Substitutions in a nanobody modelled against a single-stranded DNA-binding protein

The target was the single-stranded DNA-binding protein of a Saprospiraceae bacterium.

Target sequence: MKNLFNTVQLIGHLGQKPEIFTLETGRMVARVSLATNEQYYSSSGEKVNNTSWHNLVAWDKKANFLEKYFAKGNRVLVHGRIATRQYEDKNGIKRNVTEVIVSDLMKFDKSEV

Starting nanobody (the binder), numbered sequentially: QVKLQESGGGLVQPGGSLRLSCASSVPKNMIISRGWYRQAPGKQRELVAGISKNTPARYADSVKGRFTISRDDAKNTVFLQMNSLTTEDTAVYYCNAWQWGGFGIILYWGQGTQVTVSS

All structures and binding effects described here were predicted by computation, and none was measured.

The first step, S33T/G35F in CDR1, gave a predicted loss. Binder Ser33 had hydrogen-bonded to target Glu24, and binder Gly35 had lain at the edge of the same residue. The variant could not be placed reliably on the target. A branched side chain and an aromatic ring may have crowded the glutamate, although their effects were not separated.

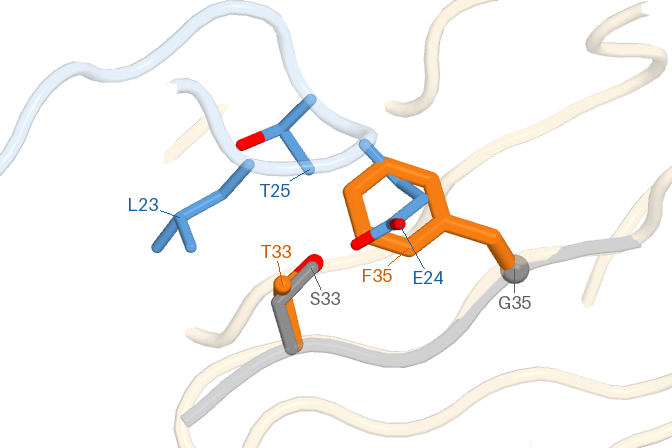
S33T/G35F overlaid on the earlier pose near target Leu23, Glu24 and Thr25, with old side chains gray, new ones orange and target residues blue. Only one of the repeated predictions is pictured each time, with dashes for its possible hydrogen bonds; a bond that most other predictions lack is treated as absent in the text.

R34F/G50S/F103I/I105V, spanning all three CDRs, produced a large predicted loss. Binder Arg34 and Gly50 had only grazed the target's Glu24 loop. In CDR3, Phe103 had rested on target Val32 and Asn55 and bonded to Arg31 through its backbone, while Ile105 had met target Phe21. No dependable pose remained to show which substitution was responsible.

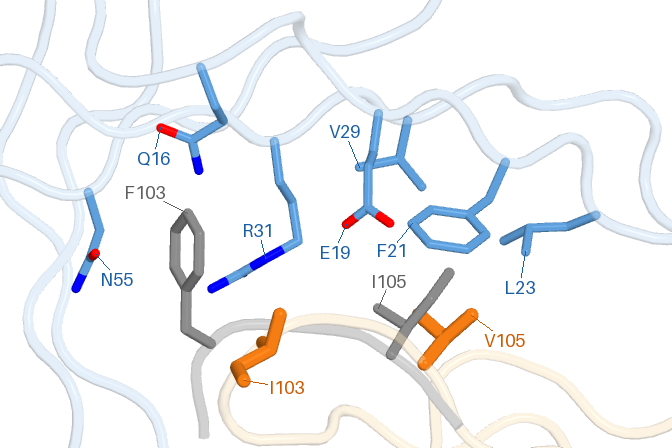
F103I and I105V near target Phe21, Val29, Arg31 and Asn55.

S33Q alone also led to a predicted loss, and the starting design was retained. The serine had hydrogen-bonded to target Glu24, whereas the glutamine variant had no well-defined position. Since glutamine can also donate hydrogen bonds, this CDR1 site probably required a small side chain as well as a polar one.

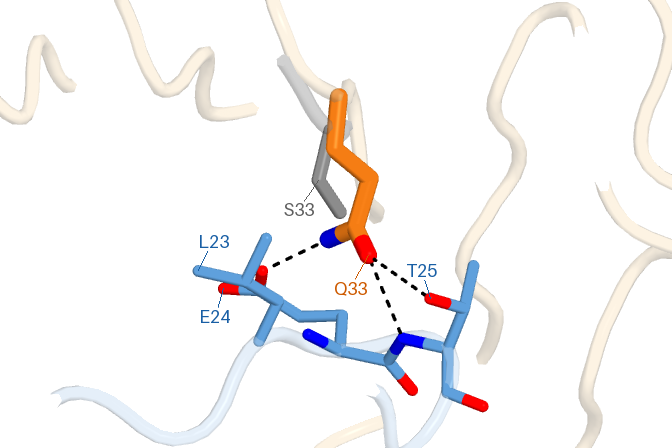
S33Q beside target Leu23, Glu24 and Thr25.

With I105L in CDR3 came a predicted gain, making this the best design so far. Isoleucine had contacted only target Phe21, but leucine also reached Val29 and Arg31. Nearby, binder Trp100 added packing against target Arg31 and Val57, and the Gly101 backbone bonded to Arg31. Moving the side-chain branch farther from the backbone apparently improved the fit against the target's strands.

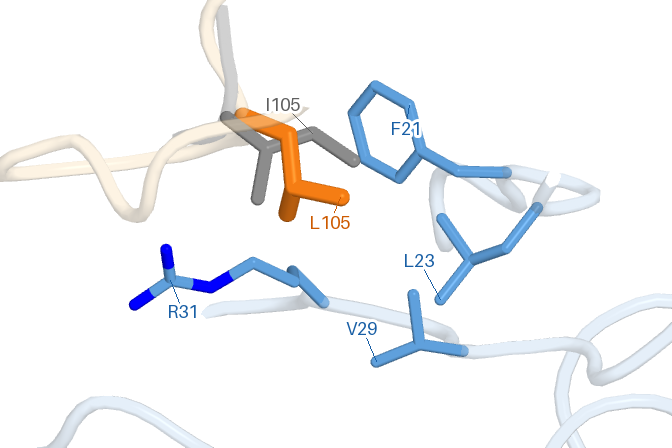
I105L with target Phe21, Leu23, Val29 and Arg31.

The CDR1 pair N29S/M30Q left predicted binding essentially unchanged and was not kept. Binder residue 29 gave up a marginal contact with target Gln86. Met30 had lain against target Gln86, Tyr87, Glu88 and Lys94, while glutamine kept Tyr87 and Glu88 and hydrogen-bonded to the Glu88 backbone. This bond and another from binder Ser33 to the target Glu24 backbone may have offset the reduced packing and lost CDR3 bonds to target Arg31.

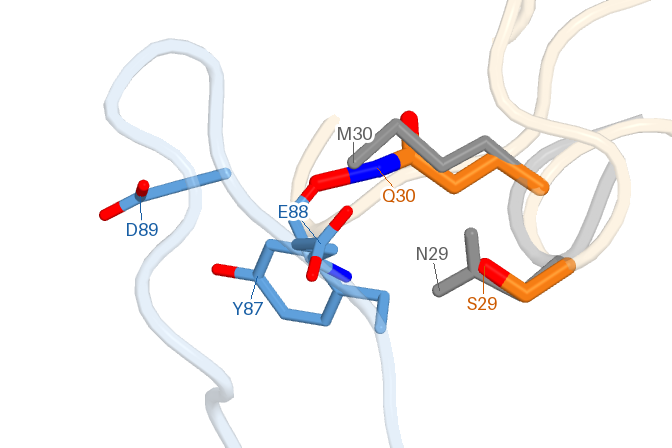
N29S/M30Q near target Tyr87, Glu88 and Asp89, with the old binder overlaid on the new pose.

A predicted loss followed M30S/T55G. Serine at binder position 30 scarcely reached target Tyr87 and Glu88, and glycine in CDR2 abandoned the contacts that Thr55 had made with target Thr25 and Arg27. Shortening both side chains plausibly removed more packing than new contacts elsewhere could replace.

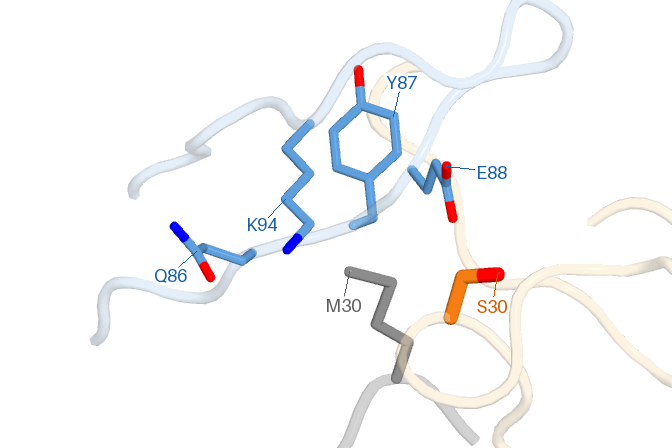
M30S near target Gln86, Tyr87, Glu88 and Lys94.

N29S/R58L likewise registered a predicted loss. In CDR2, Arg58 had spanned target Thr25 and Gly26, whereas leucine touched only Thr25, and several CDR3 contacts also disappeared. Binder Ser29 again made no stable contact. Because it had been tolerated alongside M30Q, the replacement of arginine was the likelier cause.

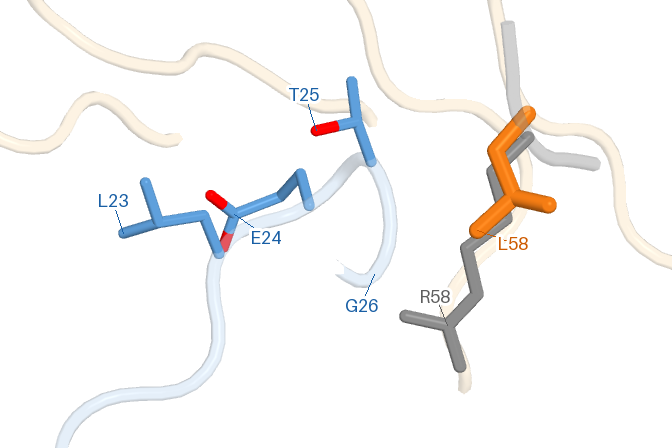
R58L beside target Leu23 to Gly26.

For W98I in CDR3, the outcome was a predicted loss. Tryptophan had covered target Phe21 and Leu23 while hydrogen-bonding to Glu24, but isoleucine held no lasting contact. The binder shifted, and its Met30 left target Gln86 to Glu88. The indole, which combines a broad nonpolar face with a hydrogen-bond donor, appeared to anchor the pose.

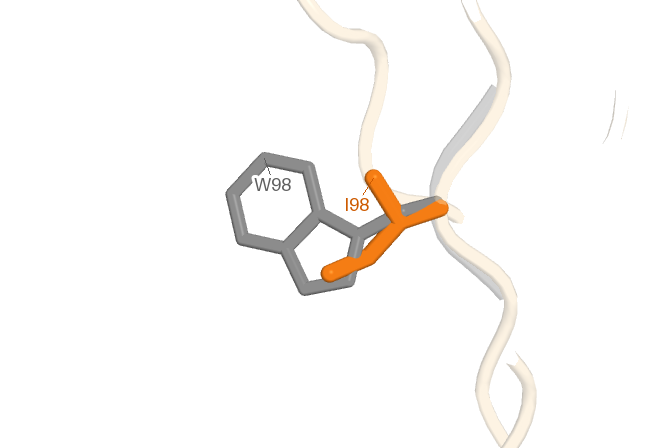
W98I, with the old binder overlaid on the new pose and no target residue near enough to draw.

R58K/G101P, in CDR2 and CDR3, resulted in a predicted loss. Lysine kept target Thr25 but not Gly26. Binder Gly101 had formed backbone hydrogen bonds with target Arg31 and Arg85, and proline exchanged these for packing on Tyr87. Its rigid ring and missing amide hydrogen may have disturbed the loop, though the lysine could also have contributed.

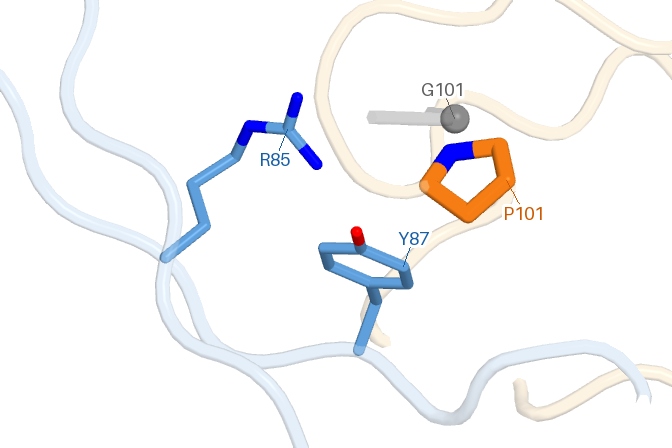
G101P near target Arg85 and Tyr87.

Combining I51T/R58Y/N96D/F103Q across CDR2 and CDR3 caused a large predicted loss, and no credible pose emerged. Binder Ile51 had brushed target Thr25, Arg58 had met Thr25 and Gly26, and Phe103 had leaned on Gln16 and Val32. Binder Asn96 had hydrogen-bonded to target Glu24, so an aspartate there may have introduced charge repulsion, but this was not tested alone.

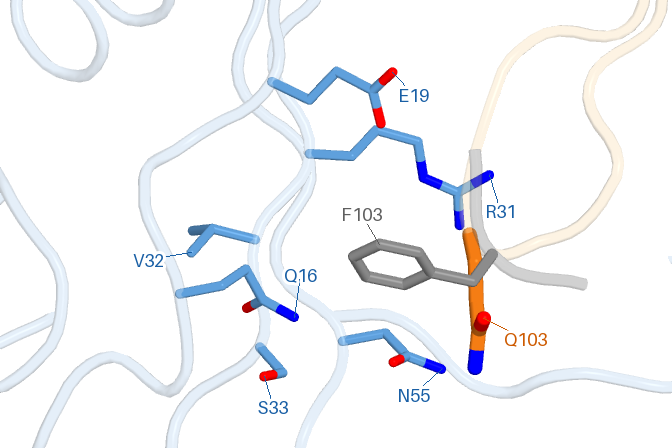
F103Q overlaid on the earlier pose near target Gln16, Arg31, Val32 and Asn55.

M30Q/S52D yielded a predicted gain and became the best design so far. In CDR2, Ser52 had hardly reached target Thr25, whereas aspartate packed against it and formed a hydrogen bond. Binder Gln30 retained only target Tyr87 from the methionine's contacts. Binder Ser33 switched its bond to the backbone of target Glu24, and binder Asn96 lost its bond to that residue. As M30Q had earlier been part of a neutral pair, the aspartate was the more probable source of the gain, although no variant isolated it.

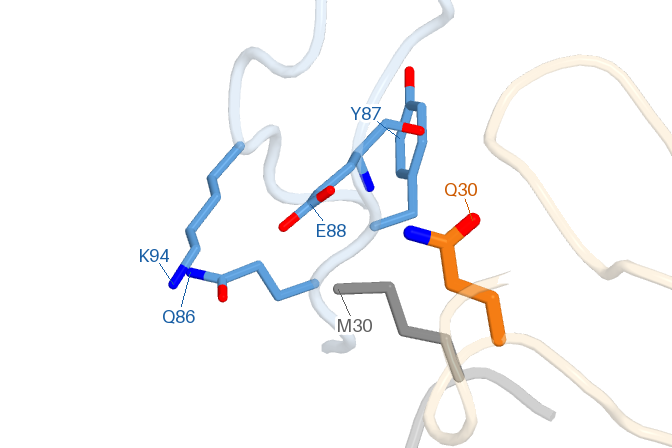
M30Q near target Gln86, Tyr87, Glu88 and Lys94.

Substituting the same CDR2 position again, D52W, brought a predicted loss. The hydrogen bond and packing with target Thr25 vanished, tryptophan found no consistent partner, and the binder adopted another pose. A compact hydrogen-bond acceptor seemed to suit this threonine better than a bulky ring.

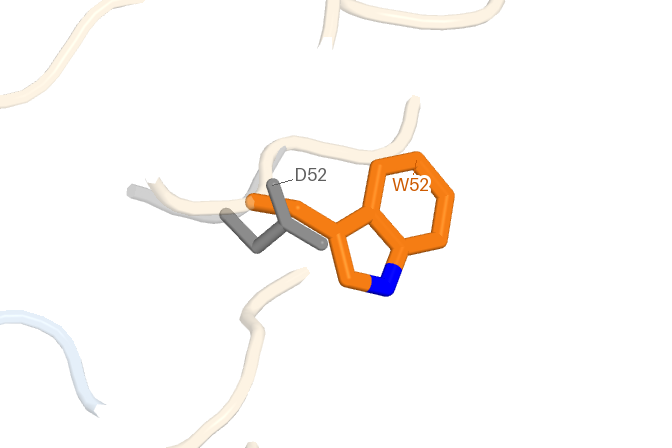
D52W, with the old binder overlaid on the new pose and no target residue within drawing range.

R34M/R58K, in CDR1 and CDR2, incurred a predicted loss. Methionine skimmed target Glu24 and lysine lay against Thr25, just as the arginines had, and binder Asn96 regained its bond to Glu24. The contacts therefore did not explain the result.

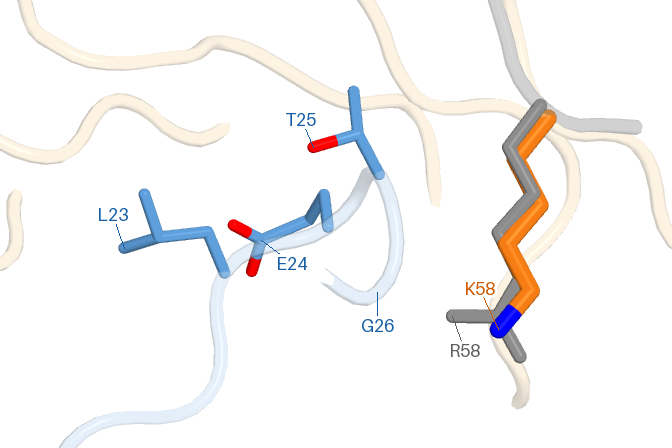
R58K beside target Leu23 to Gly26.

A large predicted loss accompanied I32T/G101D/G102S/G104L. Binder residue 32 in CDR1 moved from target Leu23 to Phe21. In CDR3, Asp101 lacked the glycine's backbone bond to target Arg85 and only grazed Tyr87. The other two glycines had been peripheral, but Ser102 now met target Arg85 and bonded to Glu99, and Leu104 rested on Tyr87. These contacts belonged to a different pose, suggesting that the substitutions together disrupted the earlier fit.

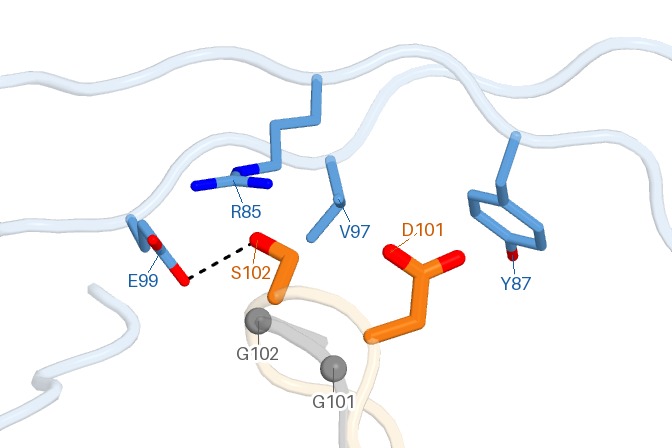
G101D and G102S near target Arg85, Tyr87, Val97 and Glu99, with the old binder overlaid on the new pose.

On its own, R58S in CDR2 gave a predicted loss. Arginine had packed against target Thr25, while serine only approached Glu24 and Thr25. Binder Trp98 and Trp100 also lost packing on target Glu24 and Arg31, respectively. Every variant replacing Arg58 had fared worse, including those with lysine, so the reach or shape of arginine may have mattered beyond its charge.

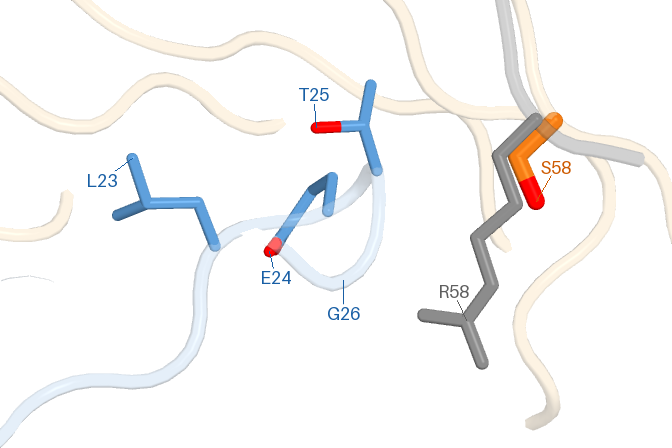
R58S beside target Leu23 to Gly26.

L105Y in CDR3 carried a large predicted loss. Tyrosine preserved the leucine's contacts with target Phe21 and Arg31 and added Val29, while binder Trp100 lost its contact with Arg31. These changes hardly accounted for so large an effect. The ring may have been too bulky or polar for a site that suited leucine.

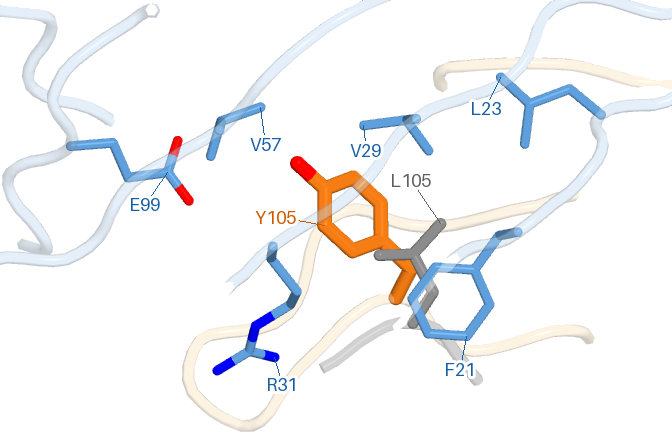
L105Y among target Phe21, Leu23, Val29, Arg31, Val57 and Glu99.

The CDR3 set G101Q/F103T/G104S/I106E delivered a predicted gain and was carried forward as the best design so far. Gln101 bonded to the backbone of target Glu88 and packed on Lys90, while the backbone bond to target Arg85 passed from binder residue 101 to Gly102. Where Phe103 had by then made only glancing contacts, threonine hydrogen-bonded to target Arg31 through both backbone and side chain and touched Asn55. Ser104, like the glycine, stayed marginal. Glu106 formed a salt bridge with target Lys90, where isoleucine had lacked a partner. Polar pairing with these basic residues apparently outweighed several lost contacts of binder Trp100, but no single substitution could be credited.

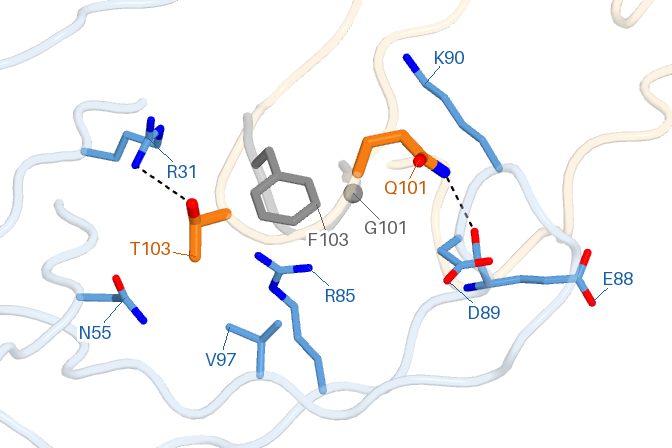
F103T and G101Q with target Arg31, Asn55, Arg85, Glu88 and Lys90.

G102F in CDR3 returned a predicted loss. Phenylalanine kept the backbone bond to target Arg85 and added packing on Tyr87, while binder Pro27 lost target Glu88. The contacts gave no clear explanation, although the loop may have depended on the flexibility of glycine.

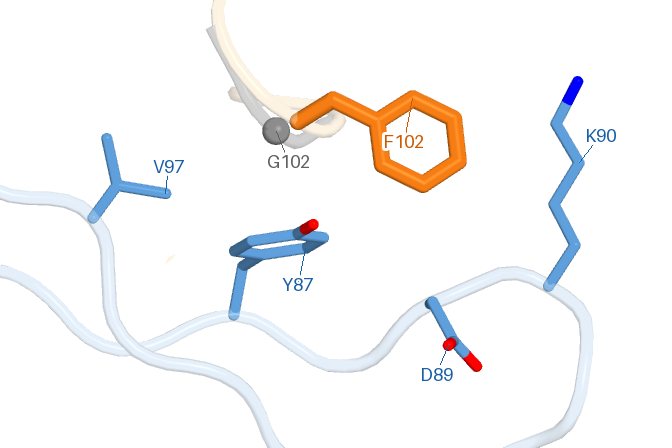
G102F near target Tyr87, Asp89, Lys90 and Val97.

The best design overall carried M30Q/S52D/G101Q/F103T/G104S/I105L/I106E. It showed a large predicted gain over the start, with moderate confidence in the modelled interface.

Final sequence: QVKLQESGGGLVQPGGSLRLSCASSVPKNQIISRGWYRQAPGKQRELVAGIDKNTPARYADSVKGRFTISRDDAKNTVFLQMNSLTTEDTAVYYCNAWQWQGTSLELYWGQGTQVTVSS

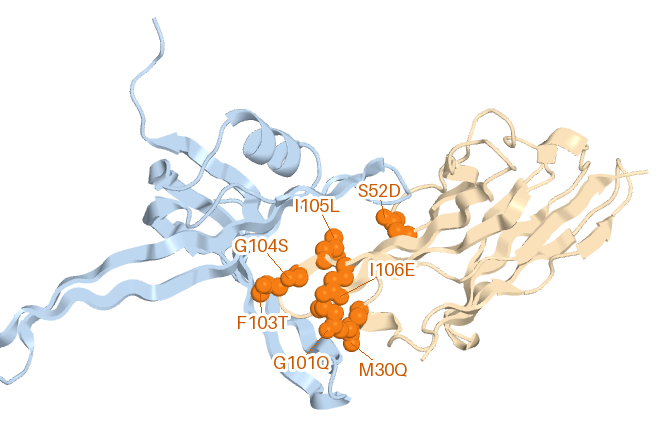
The final complex, with the target pale blue, the binder pale orange and side chains differing from the start as orange spheres.

The predictions favored a binder that surrounded the target's Glu24–Thr25 loop with polar groups: a small serine at 33 and framework Tyr37 for Glu24, and Asp52, supported by Thr55 and Arg58, for Thr25. Target Phe21 and Leu23 called for nonpolar cover from binder Ile32, Trp98 and Leu105, with the tryptophan also bonding to Glu24. Target Arg31, Arg85 and Lys90 were best met by a polar CDR3, using Thr103, the Gly102 backbone and an acidic residue at 106, while binder glutamines at 30 and 101 bonded to the target Glu88 backbone. The predictions disfavored enlarging binder Ser33, placing aromatic rings at 52, 102 or 105, and replacing Trp98 or Arg58 with shorter side chains.